Fitting a helical minibinder to the protease Prp

A binder for this site on Prp, the ribosomal-processing cysteine protease of Allobaculum, has to cover nonpolar side chains while accommodating the polar and acidic groups among them. Burying nonpolar surface is generally favorable, but stripping water from a polar group is costly unless it finds a new partner.

The target sequence is MIRITVDLNQRNDIVSLQITGHADSAPYGKDLVCAGVSAVAITGLNAIDELFPDACDLECSNNRIRAAVRKPNAELQTALLMLATQLRNLAEDSAEYVTMETRQL

The starting binder, 81 residues long, is SNMTPEEKIASTRARIKTSKSMIKMMREFIEKVESFLDNGLPESEEEEEEAEELLAEGQAALAALLANLAKKEALLAEQLS

Structure prediction before any mutation:
Amino acid sequence: MIRITVDLNQRNDIVSLQITGHADSAPYGKDLVCAGVSAVAITGLNAIDELFPDACDLECSNNRIRAAVRKPNAELQTALLMLATQLRNLAEDSAEYVTMETRQL
Amino acid sequence: SNMTPEEKIASTRARIKTSKSMIKMMREFIEKVESFLDNGLPESEEEEEEAEELLAEGQAALAALLANLAKKEALLAEQLS
């Protein structure tokens, strides 16, 4: 099961976005879906790094793919919302293999 | 914020490390899609076409990640000079 988690603060701003379970061995259907989710997440985090250097703590590994906001700003929030929306669309298209959770902190 | 030259170098090194991890994972994604296609595993023409599109997208993404890594390595060399 691929898990996408979005953490919101009290103002409903994204403070972190995380994917886990993307490196697990699974039936072929999950492997292709996992590859697609990982590609969207990786290219999204690379774009964030290019547009907002040092604004997020970024991690890309078999354990997790994560962006955690360090230097908040409104333009970064729009970019994170775009990425979260793309990931939500993937989760809805592949609900057998992908779950997405939004958490209020 | 005003970073010292040492802080700028450390930032660029960390961003390079992250970029290399992204590239490694993208290569693994491409390999999985290639294996899926090479082993004749699509169960329909539609599934095969979707996998071919994912492969092309992955290859394009990999090329972009490599170009961006090269830019960061050039920036580091400039910062060290």

All structures and binding changes here come from computation, and none is measured. Each candidate carries mutations in the binder and is compared with the parent sequence, the best design so far. Only an improvement replaces the parent.

Is M26N predicted to strengthen or weaken the complex? It weakens it. Met26, on the binder's first helix, rests against target Ala39 and Ile42, whereas asparagine only grazes Ile42. The shorter, polar side chain probably covers this nonpolar patch poorly.

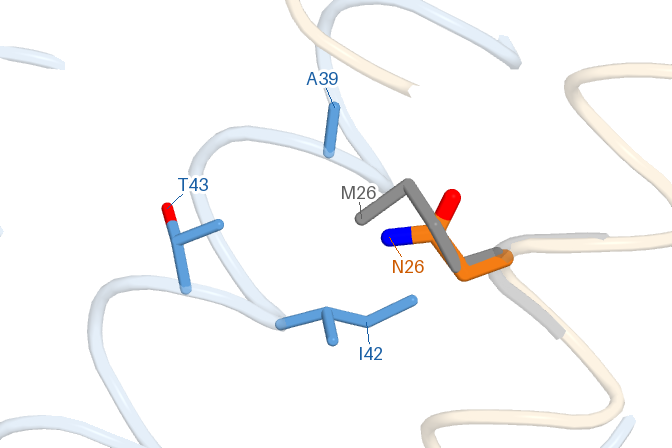
M26N is shown with the old side chain gray, the new one orange, and target Ala39, Ile42 and Thr43 blue. Here and below, any dashes link polar atoms that lie close in one sampled model; only those that persist from model to model count as bonds in the text.

Does S21N give the target a stronger predicted partner? No, an equivalent one. This first-helix position keeps its contact with target Cys60 and adds a hydrogen bond to that residue's backbone, which may only repay the cost of displacing water.

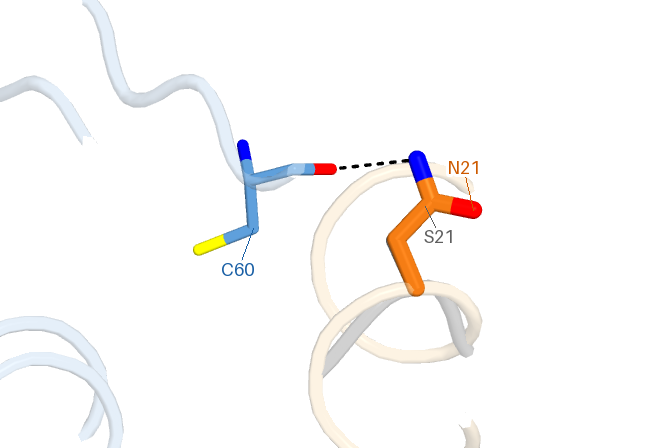
S21N is shown beside target Cys60.

Is M22L+F29L+L54V a stronger or weaker binder in the model? Neither, it is about on par. Like methionine, binder Leu22 meets target Ile42, Leu45, Asn46 and Cys60. Binder Leu29 keeps target Ala35 and Ala39 and adds Ser38, while second-helix Val54 still reaches target Leu32. These nonpolar exchanges seem to preserve the fit.

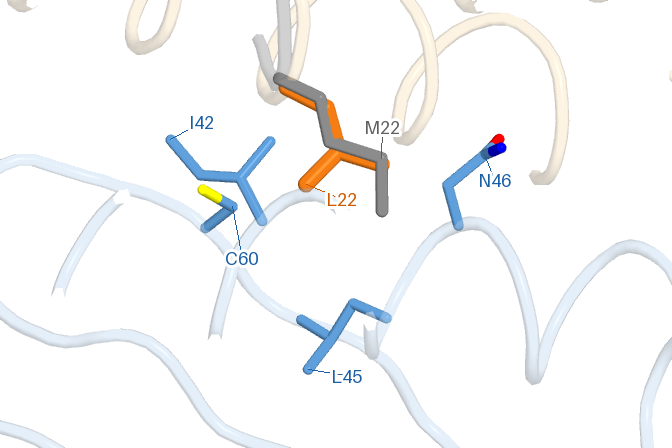
M22L is shown among target Ile42, Leu45, Asn46 and Cys60.

Will F36M let the modelled binder engage the target more strongly? No, about as strongly. Late in the first helix, methionine retains the ring's contacts with target Tyr28 and Leu32 and adds Asp31, suggesting that aromaticity is dispensable here.

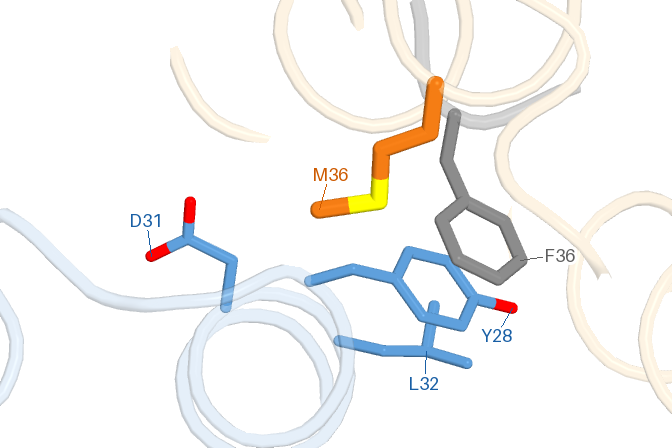
F36M is shown with target Tyr28, Asp31 and Leu32.

Would swapping the parent sequence for R15W+F29H+L65M improve predicted binding? No, it is a large setback. First-helix Arg15 gives up its salt bridge to target Asp49, and the tryptophan lies against target Leu58 as the binder shifts. Binder His29 loses target Ala39, and second-helix position 65 trades target Asn46 for a faint contact with Ile42. The lost charge pair is a plausible cause, though the mutations are not separated.

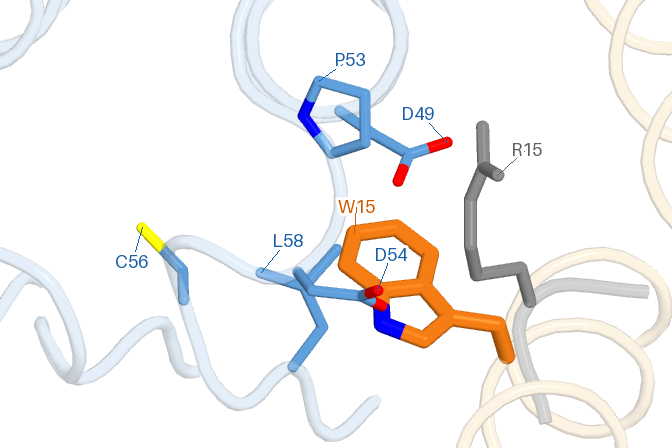
R15W is shown with target Asp49, Pro53, Asp54 and Leu58.

If the parent sequence acquires F29D, which way is binding expected to move? Upward, and F29D is carried forward. The first-helix aspartate keeps target Ala35, leaves Ala39 and forms a hydrogen bond with Ser38. Binder Met25 also gains target His22, and binder Leu54 gains target Gly36. A short carboxylate seems to suit this partly polar spot better than a bulky ring.

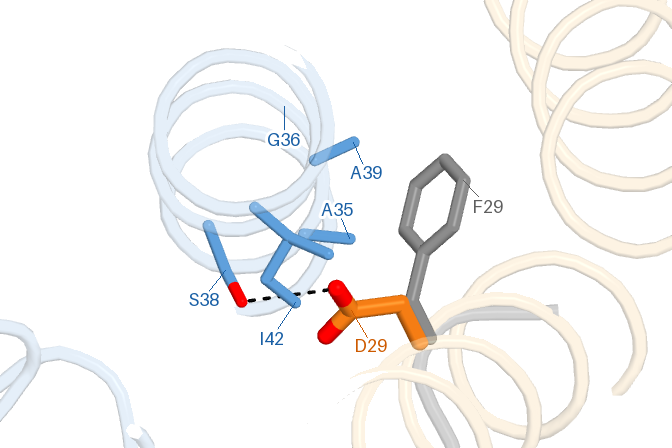
F29D is shown with target Ala35, Ser38 and Ala39.

Does S21A+M22F+M25Q strengthen or weaken the modelled complex? It strengthens it, and all three mutations join the parent sequence. Binder Ala21 stays on target Cys60, and binder Phe22 inherits methionine's neighbors. Binder Gln25 keeps target Ile42 and Cys60 but releases His22, Ser61 and Ile65, while binder Thr18 gains target Leu58. The rigid ring may fill its largely nonpolar site better, but no mutation can be credited alone.

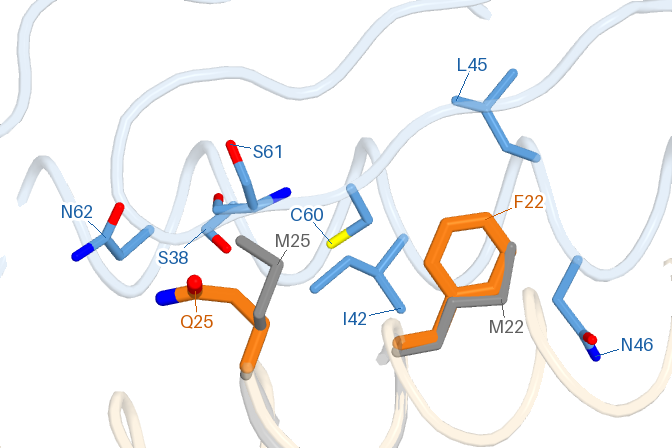
M22F+M25Q is shown with target Ile42, Leu45, Asn46 and Cys60.

Does D29F+F36V+N68R give the target a stronger predicted partner? No, a much weaker one. Binder Phe29 regains target Ala39 but cannot hydrogen-bond to Ser38, and binder Val36 loses target Tyr28. On the binder's second helix, Arg68 leans on target Glu50 without a salt bridge. Undoing the favorable F29D probably explains part of the drop.

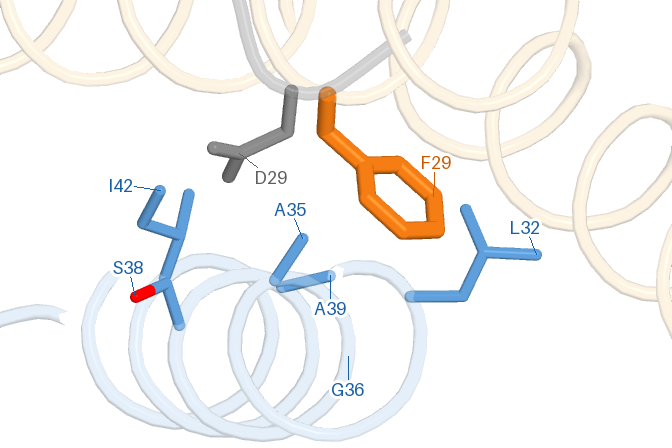
D29F is shown with target Ala35, Ser38 and Ala39.

Is T18L+D29P+F36V computed to be a stronger or weaker binder? Much weaker. First-helix Leu18 reaches target Asp49, against which binder Arg15 no longer packs. Binder Pro29 loses the bond to target Ser38, and binder Val36 keeps target Tyr28 but loses Leu32. Proline lacks a backbone amide hydrogen, so it may also disturb the helix.

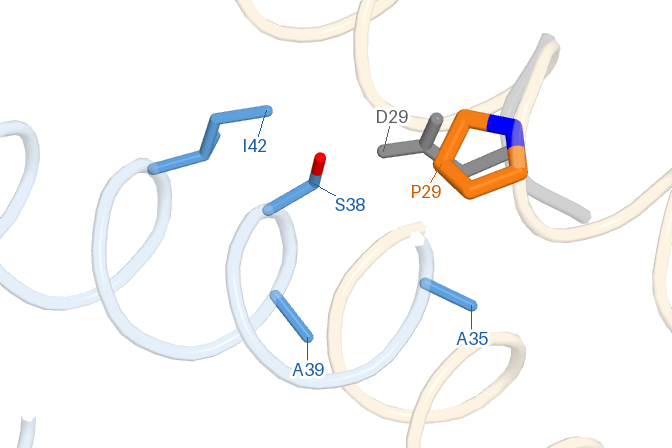
D29P is shown with target Ala35, Ser38 and Ala39.

Will F22I+A51R+K72E let the modelled binder engage more strongly? No, far less strongly. No reliable placement emerges, so the new contacts are unknown. The mutations remove the binder's ring at position 22, put a large charged group where second-helix Ala51 meets target Leu32, and reverse the charge of second-helix Lys72, which pairs with target Asp49. Any could contribute.

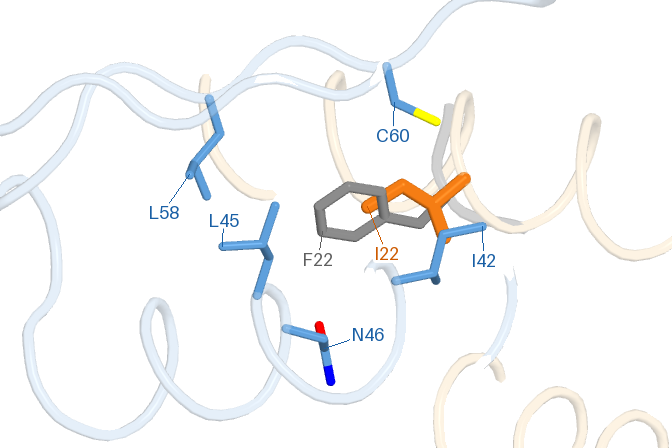
F22I is laid onto the parent's pose beside target Ile42, Leu45, Asn46 and Cys60.

Would adopting T18L alone improve predicted binding? No, it is a setback. Leucine keeps threonine's contact with target Leu58 and adds Glu59, but Leu41 in the binder's loop loses target Tyr28. Extra bulk may alter how the binder sits, although the local contacts do not explain the decline.

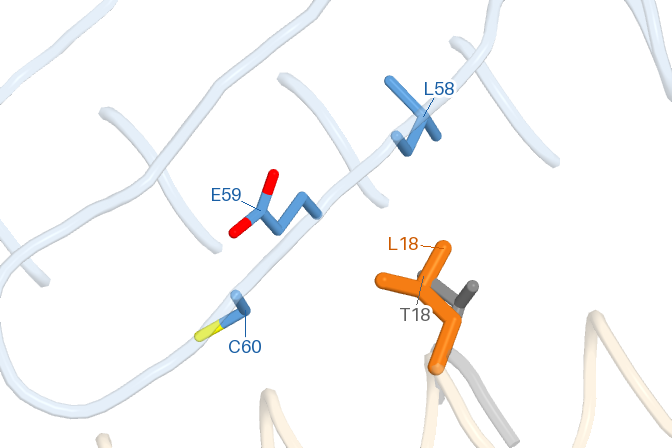
T18L is shown with target Leu58, Glu59 and Cys60.

If the parent sequence acquires D29S+F36T+K72E, where does computed binding go? Sharply downward. The binder cannot be placed with confidence, leaving only the old contacts as clues. Binder Glu72 could repel target Asp49, while serine and threonine might serve target Ser38, Tyr28 and Leu32 less well. Both candidates containing K72E fare badly, but neither isolates it.

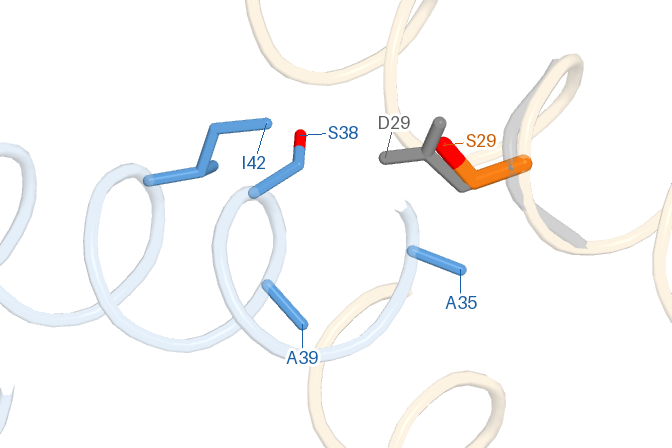
D29S is laid onto the parent's pose beside target Ala35, Ser38 and Ala39.

Is A21G+D29H+K72L predicted to strengthen or weaken the complex? It weakens it. Binder His29 still hydrogen-bonds to target Ser38, but binder Gly21 scarcely reaches target Cys60, and binder Leu72 forfeits the salt bridge to target Asp49. That loss and glycine's poor helix propensity may outweigh new hydrogen bonds from binder Thr18 and Gln25 to the target's backbone.

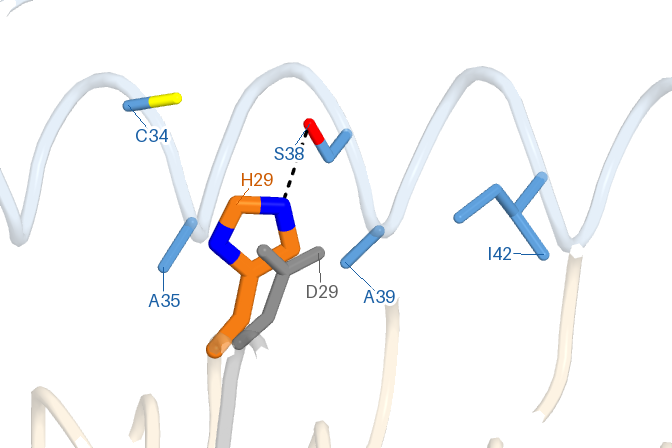
D29H is shown with target Cys34, Ala35 and Ser38.

Does S11D+R15M+S19R give the target a stronger partner in the model? No, a much weaker one. On the binder's first helix, Ser11's hydrogen bond to target Asp54 gives way to a close approach of like charges, although the new aspartate pairs with target Arg70. Binder Met15 loses target Asp49 and Pro53, and binder Arg19 takes over the Asp49 salt bridge. The new pairs apparently cannot replace the original arrangement.

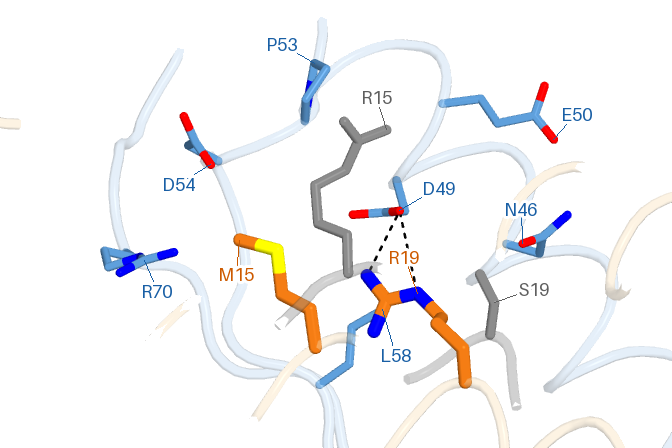
R15M+S19R is shown with target Asp49, Pro53, Asp54 and Arg70.

Is F22P+Q25K+L65F a stronger or weaker predicted binder? Much weaker. Its position on the target is too uncertain to assign contacts. In the parent sequence, binder Phe22, Gln25 and Leu65 all meet target Ile42, so the mutations converge on one patch. Proline removes the aromatic ring and may bend the first helix, though the added charge and bulk could also contribute.

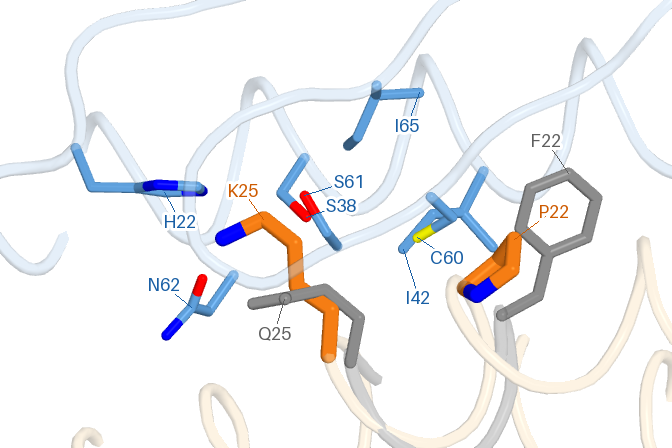
F22P+Q25K is laid onto the parent's pose beside target His22, Ile42, Cys60 and Ser61.

Will R15K let the modelled binder engage more strongly? No, far less strongly. Lysine pairs with target Asp54, abandoning arginine's contacts with Asp49 and Pro53, and binder Gln25 loses target Cys60. Since the charge is unchanged, arginine's reach and flat, hydrogen-bonding guanidinium group probably matter.

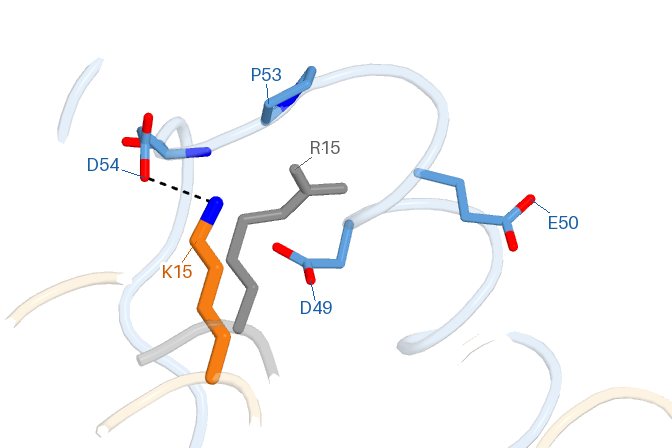
R15K is shown with target Asp49, Glu50, Pro53 and Asp54.

Would swapping the parent sequence for Q25R+L41D+G58A improve computed binding? No, it is a lateral change. Binder Arg25 keeps target Ile42 and Cys60, adds Ile65 and hydrogen-bonds to the Ser61 backbone. Binder Asp41 still meets target Tyr28, and second-helix Ala58, like glycine before it, makes no lasting contact. The cost of partly burying charges may offset the additions.

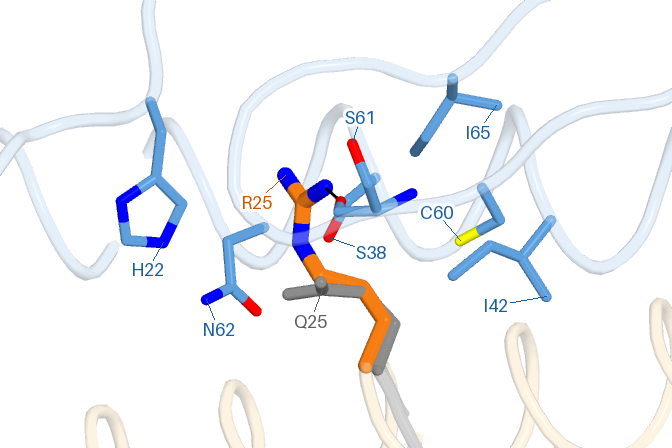
Q25R is shown with target Ile42, Cys60, Ser61 and Ile65.

If the parent sequence acquires F36V+E57A+G58Q, which way is binding expected to move? Upward, and all three mutations are carried forward. This time binder Val36 retains both target Tyr28 and Leu32. Binder position 57 has no consistent contact before or after, binder Gln58 only brushes target Ala35, and binder Asp29 loses its hydrogen bond to target Ser38. These contacts do not explain the gain, but alanine and glutamine may stabilize the second helix, particularly where glycine is replaced.

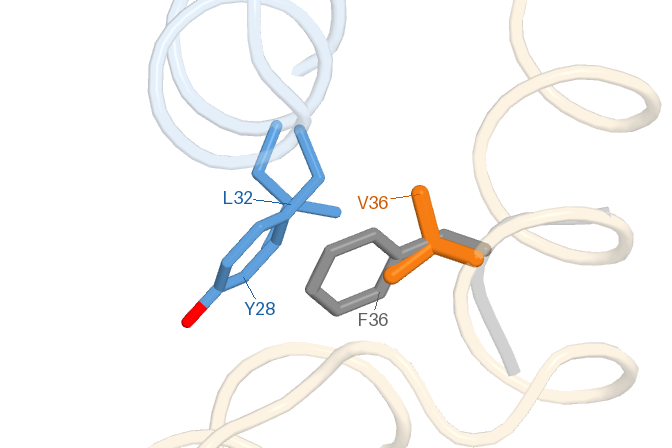
F36V is shown with target Tyr28 and Leu32.

Does F22M+Q25M+V36F strengthen or weaken the predicted complex? It weakens it. Binder Met22 keeps the ring's neighbors, and binder Met25 regains target His22, Ser61 and Ile65. Target Tyr28, however, loses its contact with binder position 36 and a hydrogen bond from binder Glu47. Those losses or a poorer fit at position 22 may outweigh the added contacts.

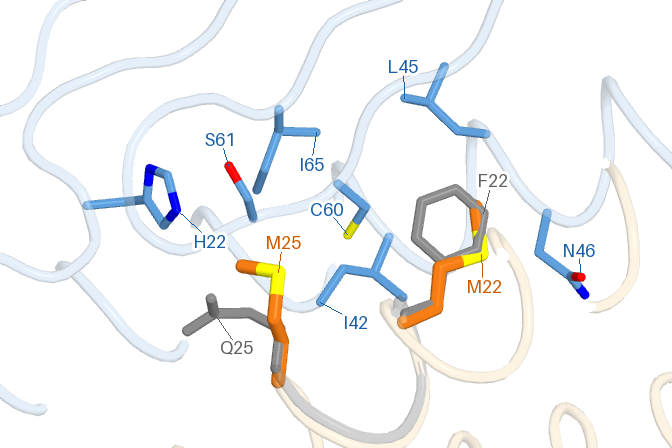
F22M+Q25M is shown with target His22, Ile42, Leu45, Asn46 and Cys60.

The best design carries S21A+M22F+M25Q+F29D+F36V+E57A+G58Q and is predicted to bind far better than the starting binder.

Its sequence is SNMTPEEKIASTRARIKTSKAFIKQMREDIEKVESVLDNGLPESEEEEEEAEELLAAQQAALAALLANLAKKEALLAEQLS

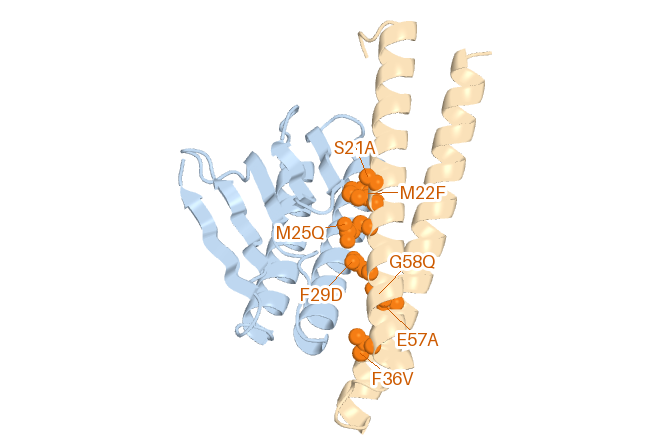
The whole final complex is shown with the target pale blue, the binder pale orange, and the side chains that differ from the start as orange spheres.

The predictions favor a nonpolar center, with binder Phe22 against target Ile42, Leu45 and Cys60, and binder Met26 over target Ala39 and Ile42. Binder Ala21 and Gln25 do well alongside Phe22, though their separate contributions are unknown. At the acidic end, binder position 15 calls for arginine, which even lysine cannot replace against target Asp49. Binder Lys72 and Ser11 also seem worth keeping, on the evidence of combined mutations.

Aspartate is favored at binder position 29, although its hydrogen bond to target Ser38 appears dispensable. Binder position 36 can cover target Tyr28 and Leu32 with phenylalanine, methionine or, in a suitable background, valine. The predictions argue against asparagine at binder position 26 and leucine at 18. Less directly, they also discourage acidic groups facing target Asp49 or Asp54, and proline or glycine within the binder's contacting helices.